Designing a minibinder for tortoise 17-beta-hydroxysteroid dehydrogenase 14

An asparagine sits in a loop just past an exposed strand of 17-beta-hydroxysteroid dehydrogenase 14 from Chelonoidis abingdonii. With that strand and the helices flanking it, it forms the site for our 81-residue minibinder. Every structure and binding outcome here is computed by a prediction model, not measured.

The target sequence: ALIAVTHQRYGRIDCLVNNAGRHPPEEQIDDVTSQHFRELLEVNLVGYFLTAKFALPYLRETQGNIINISSLVGIIGQRQAVPYVATKGAVTAMTKAMAVDESRYGVRVNSISPGNIWTPMWAETARQTASPEATIQAGKDAQLLARMGTPEECALAVMYLAAEGTFCTGIDLLLSGGAELGYGPKSQLGPS

The starting binder: EEEEEVEVEVDEDDGRIVITASNPSAFIRILAAALAANFTLLLVRDGDEIVIVPFNDDDDDDDDDDDDDDDVIIVFRAPRR

Modelled complex:
Amino acid sequence: ALIAVTHQRYGRIDCLVNNAGRHPPEEQIDDVTSQHFRELLEVNLVGYFLTAKFALPYLRETQGNIINISSLVGIIGQRQAVPYVATKGAVTAMTKAMAVDESRYGVRVNSISPGNIWTPMWAETARQTASPEATIQAGKDAQLLARMGTPEECALAVMYLAAEGTFCTGIDLLLSGGAELGYGPKSQLGPS
Amino acid sequence: EEEEEVEVEVDEDDGRIVITASNPSAFIRILAAALAANFTLLLVRDGDEIVIVPFNDDDDDDDDDDDDDDDVIIVFRAPRR
């Protein structure tokens, strides 16, 4: 409905940025119900599919594009996040299928996979832990660049793909500070 | 002199909140804020401007007409590059 109303008001739609979603708290797989998993799929995956489905007729008119905000963890995994990781892996895969199918209309479809981005929500989540300073430092240490990304860096990546990346389709732009790189300690068992 | 980078007004015709950025840096900050707020976005070329139309997809339940007070549309405008 809103997509059609927007098209009526402005006469065109040039880019869809799918960004909405949920990230559940940490959850053991033993406690994850199939209902919870299905609900997350509806929000994080089917929601992106539906907005794309409804926007594509208008995007084809302008040879516009779609940008799906995914997550680095859809590629590298995340502790205690089996359903969430599944939804983000699927978003990245779905992006490639759409890129193939929509290319004949001149419509580009890409994804961005952010790592840790410093947001008010991240700050609030850290405040609720036993040691907010340690939590924030661990979040910074996860990246080779020793800091979290910024929402402005995400916005710049979006604008590149939307307006300037005219030879990019089907890519997954890692906006991660290198968090996926490097061989290091991974054990969750205590020393020795 | 201080905050001419962003102007906020309410569209009298439809009650939309319109936030206008005067330069590309302010536009990026508005776009960043919309992304951080978990909005899905439509980008529209409108003449020499780019318009951002954010929306929340919180309608995974039924279409109930009684919830139309969440139809406030925030529109961002900035000069095109």

That asparagine is the target's Asn19. The binder's third strand pairs with target residues Asp14 to Val17, its first helix lies against the target helix bearing Ala155 and Met159, and its sheet covers the one bearing Leu2, Arg9 and Tyr10. At each step, a script applies mutations together to the current lead, the best binder so far.

Which way does predicted affinity move with Arg16Met, Phe27Met and Thr40Asp? Upward, so this becomes the current lead. On the binder's second strand, Met16 keeps touching target Arg9 without arginine's repelling charge, though a hydrogen bond to target Tyr10 goes. Met27 inherits the contact with target Met159. Asp40 hydrogen-bonds to the target backbone at Asn19 as well as Ala20, a job that suits a carboxylate. The mutations share the credit.

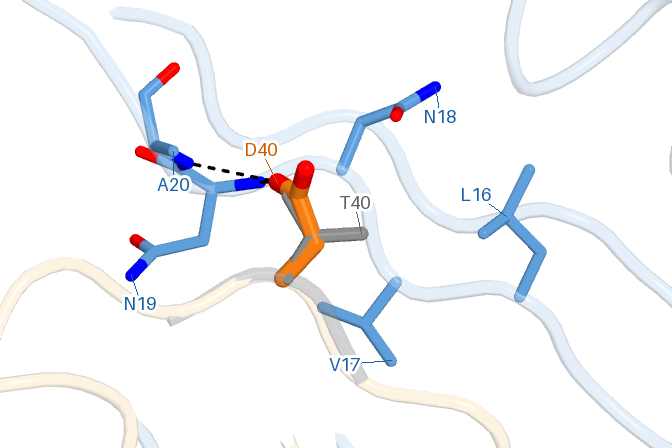
Thr40Asp beside target Asn19 and Ala20, with the old side chain gray, the new one orange and target residues blue. Each close-up shows one of several predicted models, with close polar atoms joined by dashes; the text counts only contacts that most of the models share.

Do Met27Ile, Asn38Ala and Asp59Ser make a gain-of-binding variant? No, predicted binding is about the same, and the lead stands. The binder shifts, its Ile27 only grazes target Met159, and its Ala38 loses the loop's hydrogen bond to target Gly21. Position 59 stays out of contact. New packing elsewhere, including binder Ile28 on target Met159, may compensate.

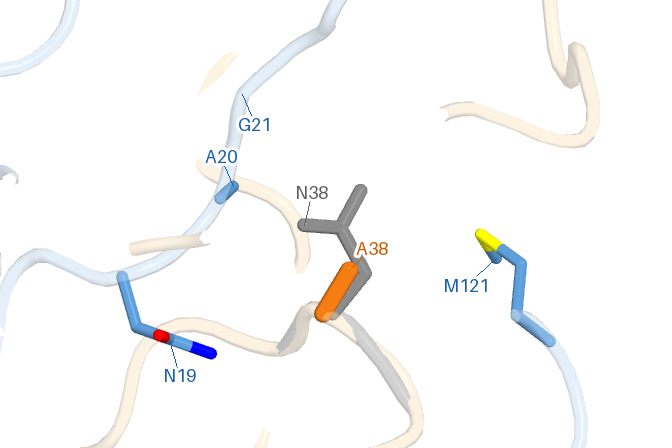
Asn38Ala near target Asn19, Ala20 and Gly21.

If the binder carries Asp13Asn, Asp40Trp and Val53Tyr, does it bind more strongly? No, it is predicted to weaken. Binder Asn13 gives up a salt bridge to target Arg9, and Tyr53 moves from target Leu2 to Thr6. Trp40 packs and hydrogen-bonds with target Asn18, but that may be poor payment for aspartate's backbone bonds.

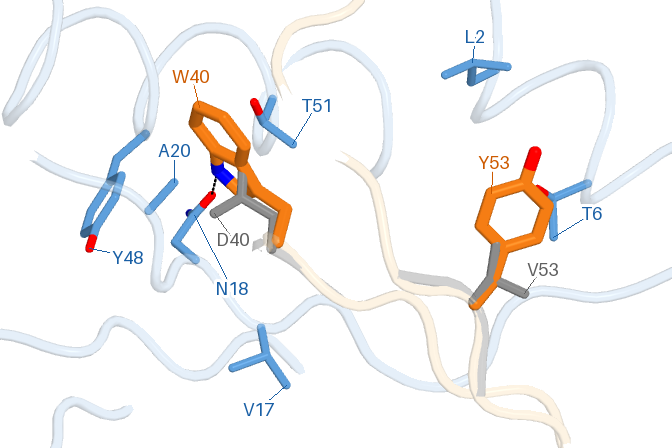
Asp40Trp and Val53Tyr with target Leu2, Thr6, Asn18 and Ala20.

Do Asp40Leu, Leu42Trp and Ile50Glu compromise recognition? Yes, severely in the prediction. The binder's Leu40 side chain cannot hydrogen-bond to the target loop. Its Trp42 keeps target Ile3, Ile13 and Leu16 but loses Thr6, suggesting a poorer fit in this greasy patch. Its Glu50 only brushes target Tyr10 and Arg12.

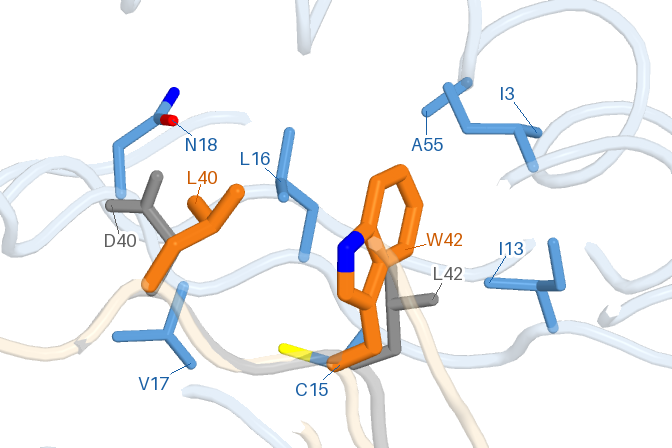
Leu42Trp and Asp40Leu with target Ile3, Ile13, Leu16 and Asn18.

True or false: a variant with Asn38Leu, Val44Gln and Val53Gly binds about as well as the current lead? False; predicted binding is far worse, and no reliable placement emerges. In the lead, binder Val44 rests on target Tyr10 and Arg12, and Val53 on target Leu2. Valine favors strands, so replacing both could undermine the sheet as well as its packing. Leu38 also lacks asparagine's hydrogen-bonding group.

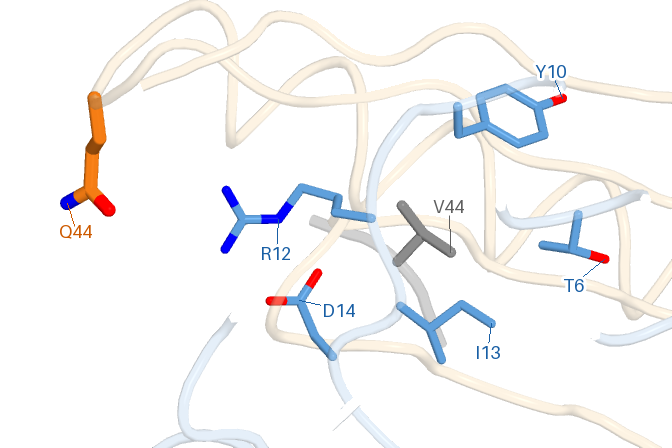
Val44Gln near target Tyr10 and Arg12, with the variant laid onto the earlier design's pose.

Where do Leu43Tyr, Ile50Trp and Val53Ser send the modelled affinity? Sharply downward. Binder Tyr43 preserves the strand pairing with target Asp14 and Cys15, but Trp50 hardly reaches the target and Ser53 leaves target Leu2. Binder Leu42 and Val51 lose target Ile13 and Tyr10, respectively. New salt bridges to target Arg9 apparently cannot replace that packing.

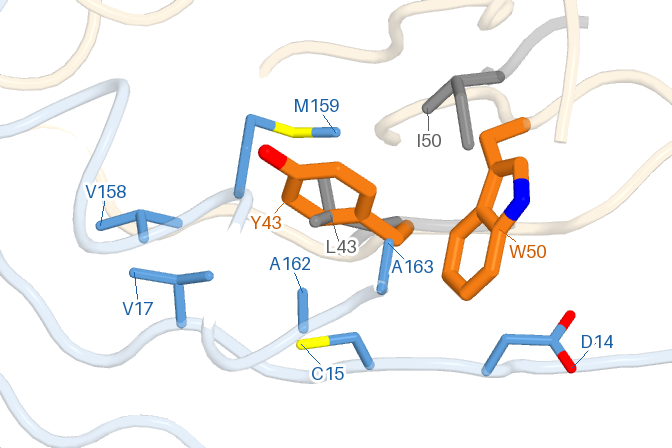
Leu43Tyr and Ile50Trp near target Cys15, Met159 and Ala162.

Should Asp13Asn, Leu31Tyr and Leu35Asn count as a gain in binding? No, the model predicts a large loss. In the binder helix, Asn35 keeps its backbone bond to target Asn19 but abandons Cys154 and Ala155, which offer a polar side chain little. Tyr31 adds target Val158, while binder Met27 loses target Met159 and Ile28 loses target Ala155. Position 13's salt bridge goes too.

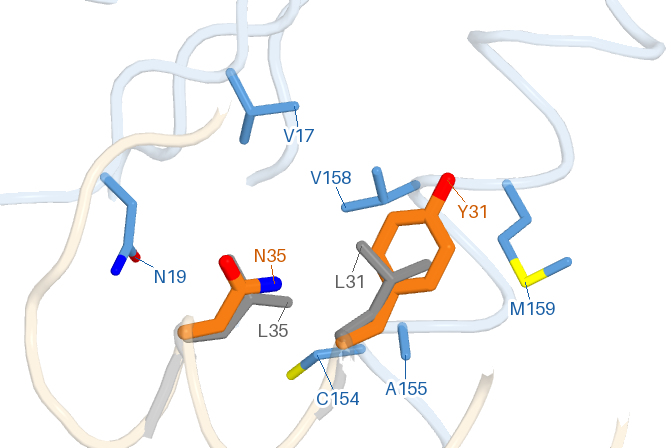
Leu35Asn and Leu31Tyr with target Asn19, Cys154, Ala155 and Met159.

Would Ala34Phe, Val51Lys and Arg77Glu strengthen binding? No, it is expected to stay about level, so the lead is unchanged. The binder settles differently, with Phe34 still skimming target Asn19 and Glu77 grazing the region around target Trp122 instead of Tyr10. Binder Lys51 still packs on target Tyr10, plausibly through its hydrocarbon stem.

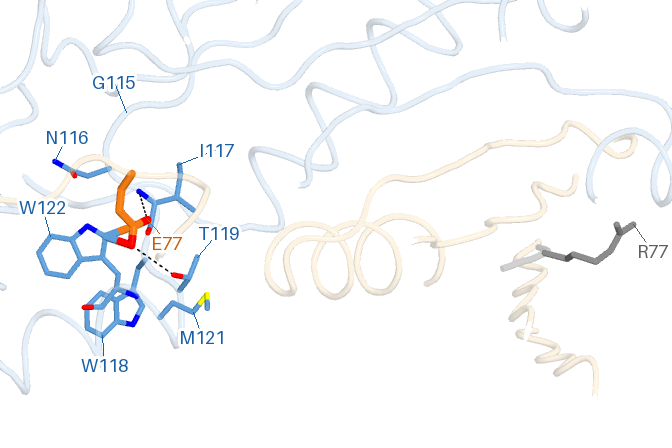
Arg77Glu near target Asn116, Ile117 and Trp122, with the old binder laid onto the new pose.

Does recognition suffer with Leu35Met, Leu41Met and Leu43Phe? No, it is essentially unaffected in the model, and the lead stays. Binder Met35 trades target Ala155 for Ile69 and Val158, Met41 holds target Val17, and Phe43 extends to target Val158, Met159 and Ala162. Strand pairing survives. These hydrophobic swaps seem tolerated, but extra contact brings no clear gain.

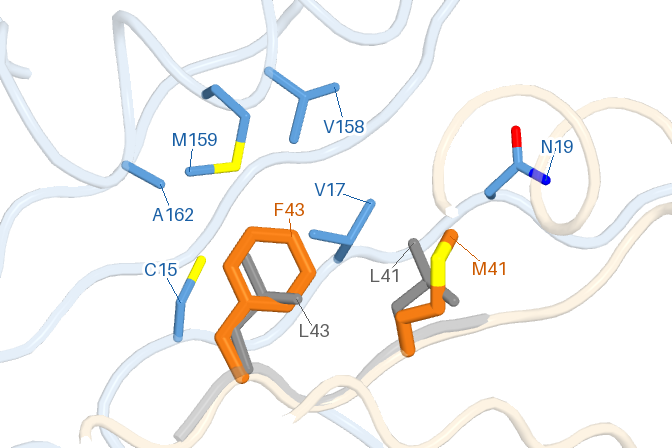
Leu43Phe and Leu41Met with target Cys15, Val17, Val158 and Met159.

Is it true that Leu31Phe, Leu41Tyr and Arg77Lys leave binding about equal? No, the variant is predicted to bind far worse. Binder Tyr41 keeps target Val17, and Lys77 has no lasting contact. Phe31 reaches target Val158, but binder Met27 and Ile28 lose the same partners as with Tyr31. A ring here may wedge the helices apart, though the hydroxyl of Tyr41 could also be costly in nonpolar surroundings.

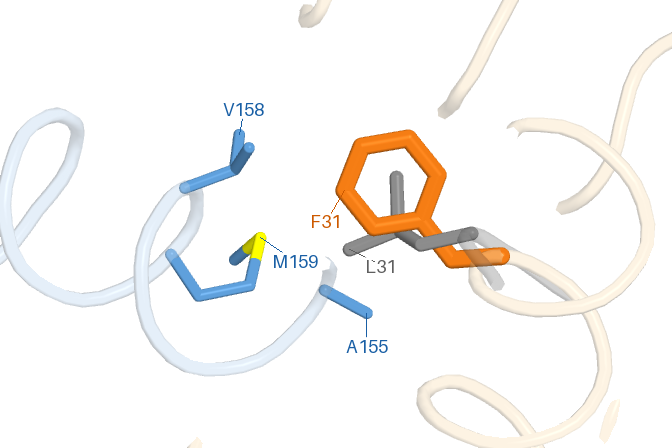
Leu31Phe against target Ala155, Val158 and Met159.

In which direction do Ala32Val, Leu42Glu and Val44Thr take predicted affinity? Far downward, with no trustworthy pose. Judging from the lead, binder Glu42 would bury a charge among target Ile3, Ile13 and Leu16. Val32 adds bulk against target Pro151, and Thr44 adds polarity beside target Tyr10. The charge is the likeliest culprit, but it is not tested alone.

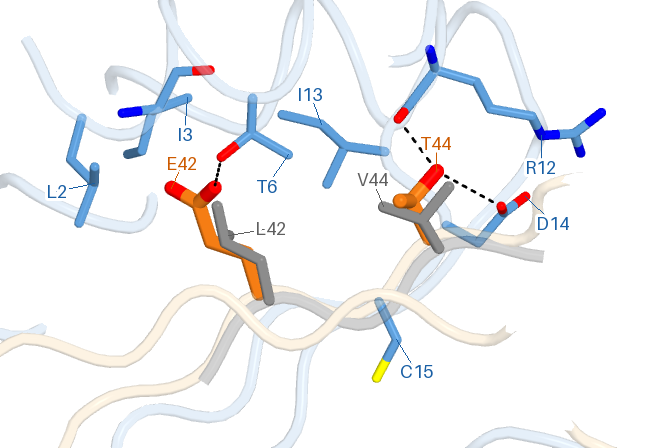
Leu42Glu and Val44Thr with target Ile3, Thr6, Arg12 and Ile13.

Are Leu31Tyr, Asp40Trp and Pro54Gln a gain-of-binding combination? No, predicted binding falls steeply, and the model cannot place the binder with confidence. Binder Pro54 only skirts target Leu2 in the lead. The other two mutations both appear in earlier losses, so crowding the helix while removing aspartate's bonds is a plausible explanation.

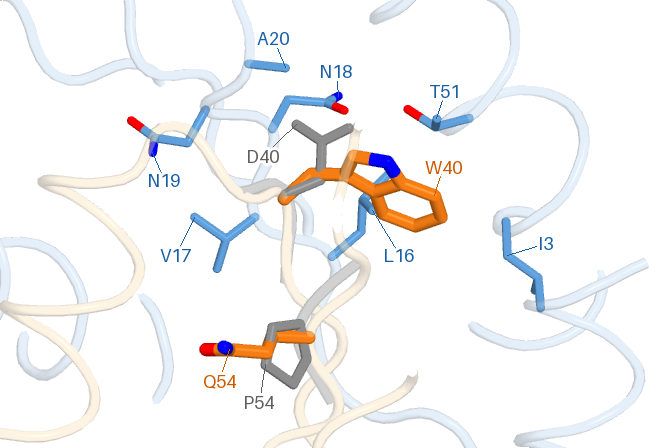
Asp40Trp and Pro54Gln near target Ile3, Asn18, Asn19 and Ala20.

With Asp13Glu, Met16Ala and Ala34Ile, does binding get stronger? No, the prediction is much the same, and the lead remains. Binder Glu13 preserves the salt bridge to target Arg9, while Ala16 nearly lets go of that arginine. Ile34 stays at the fringe of target Asn19. Methionine's packing at position 16 looks dispensable in this setting.

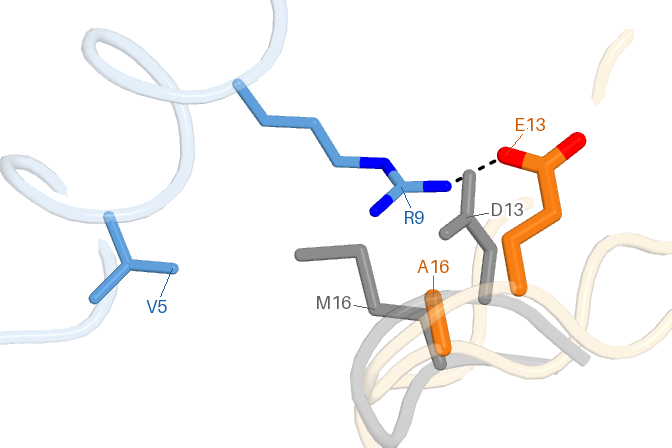
Met16Ala and Asp13Glu beside target Val5 and Arg9.

Do Asp14Asn, Phe39Tyr and Leu41Phe impair recognition? No, predicted recognition improves, and this becomes the current lead. Binder Phe41 keeps its pairing with target Val17 and reaches Val158, suggesting room for a nonpolar ring. Binder Tyr39 retains the backbone bond to target Asn19, and Asn14, in a previously idle loop position, leans on target Arg9. Binder Asp11 gains a salt bridge to that arginine, and Met16 spreads onto target Val5 and Tyr10. No mutation can be credited alone.

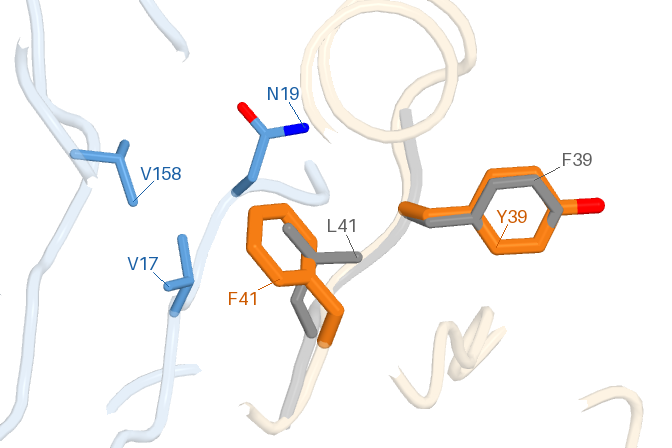
Leu41Phe and Phe39Tyr with target Val17, Asn19 and Val158.

True or false: adding Leu31Tyr, Ala34Val and Val44Ile keeps binding level with this new lead? False; it is predicted to be worse. Binder Ile44 adds target Thr6, and Val34 remains peripheral. Tyr31 gains target Ala155 and Val158, but binder Met27 and Ile28 again lose target Met159 and Ala155, respectively, strengthening the suspicion of crowding.

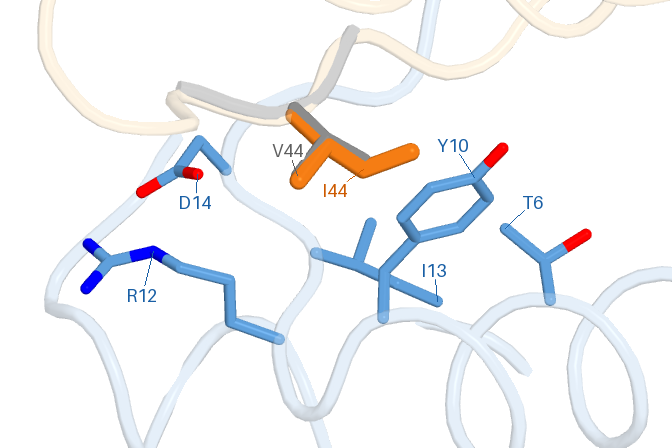
Val44Ile with target Thr6, Tyr10 and Arg12.

How does predicted affinity respond to Met16Ala, Leu31Ile and Asp64Glu? It drops. Binder Ala16 surrenders target Val5, Arg9 and Tyr10, and Phe41 slips off target Val158. Ile31 adds target Ala155, while Glu64 stays clear of the interface. Alanine at 16 was tolerated earlier, so either methionine matters more with its broader contacts or branched Ile31 fits the helix poorly.

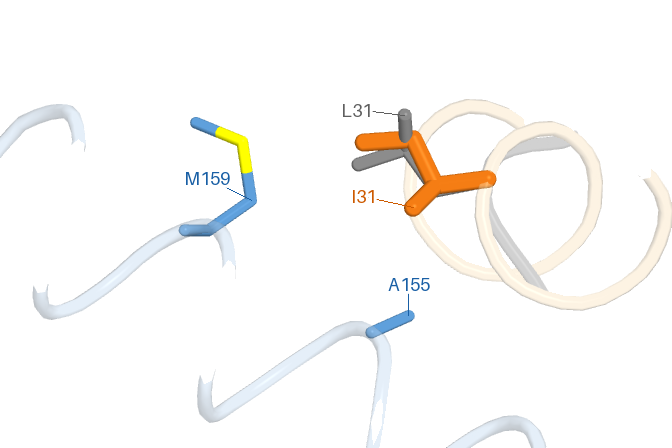
Leu31Ile against target Ala155 and Met159.

The best design overall carries Arg16Met, Phe27Met and Thr40Asp, followed by Asp14Asn, Phe39Tyr and Leu41Phe. It is predicted to bind far better than the start, with a confidently modelled interface.

Its sequence: EEEEEVEVEVDEDNGMIVITASNPSAMIRILAAALAANYDFLLVRDGDEIVIVPFNDDDDDDDDDDDDDDDVIIVFRAPRR

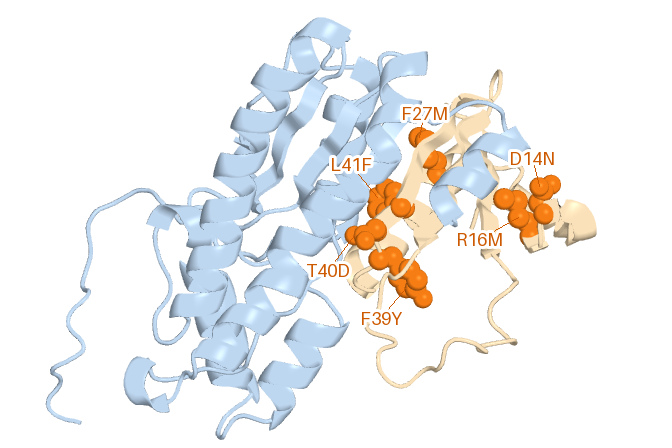
The final complex, with the target pale blue, the binder pale orange and side chains that differ from the start as orange spheres.

What does this target want? With the caution that no mutation is tested alone, the predictions favor a binder strand paired along target Asp14 to Val17. On it, they prefer aspartate at 40 for the backbone of target Asn19 and Ala20, phenylalanine at 41 for target Val17 and Val158, leucine at 42 for the hydrophobic patch, and valine at 44 for target Tyr10. Elsewhere on the binder, they favor Val53 against target Leu2, uncharged Met16 with acidic residues nearby for target Arg9, and a nonpolar helix face of Met27, Ile28, Leu31, Ala32 and Leu35 along target Pro151 to Met159.

The predictions discourage rings at binder position 31, bulky hydrophobes at 40, charge or tryptophan at 42, and polar replacements at 35, 44 and 53. More contact is not enough: a larger side chain seems worthwhile only when the surrounding interface stays largely in place.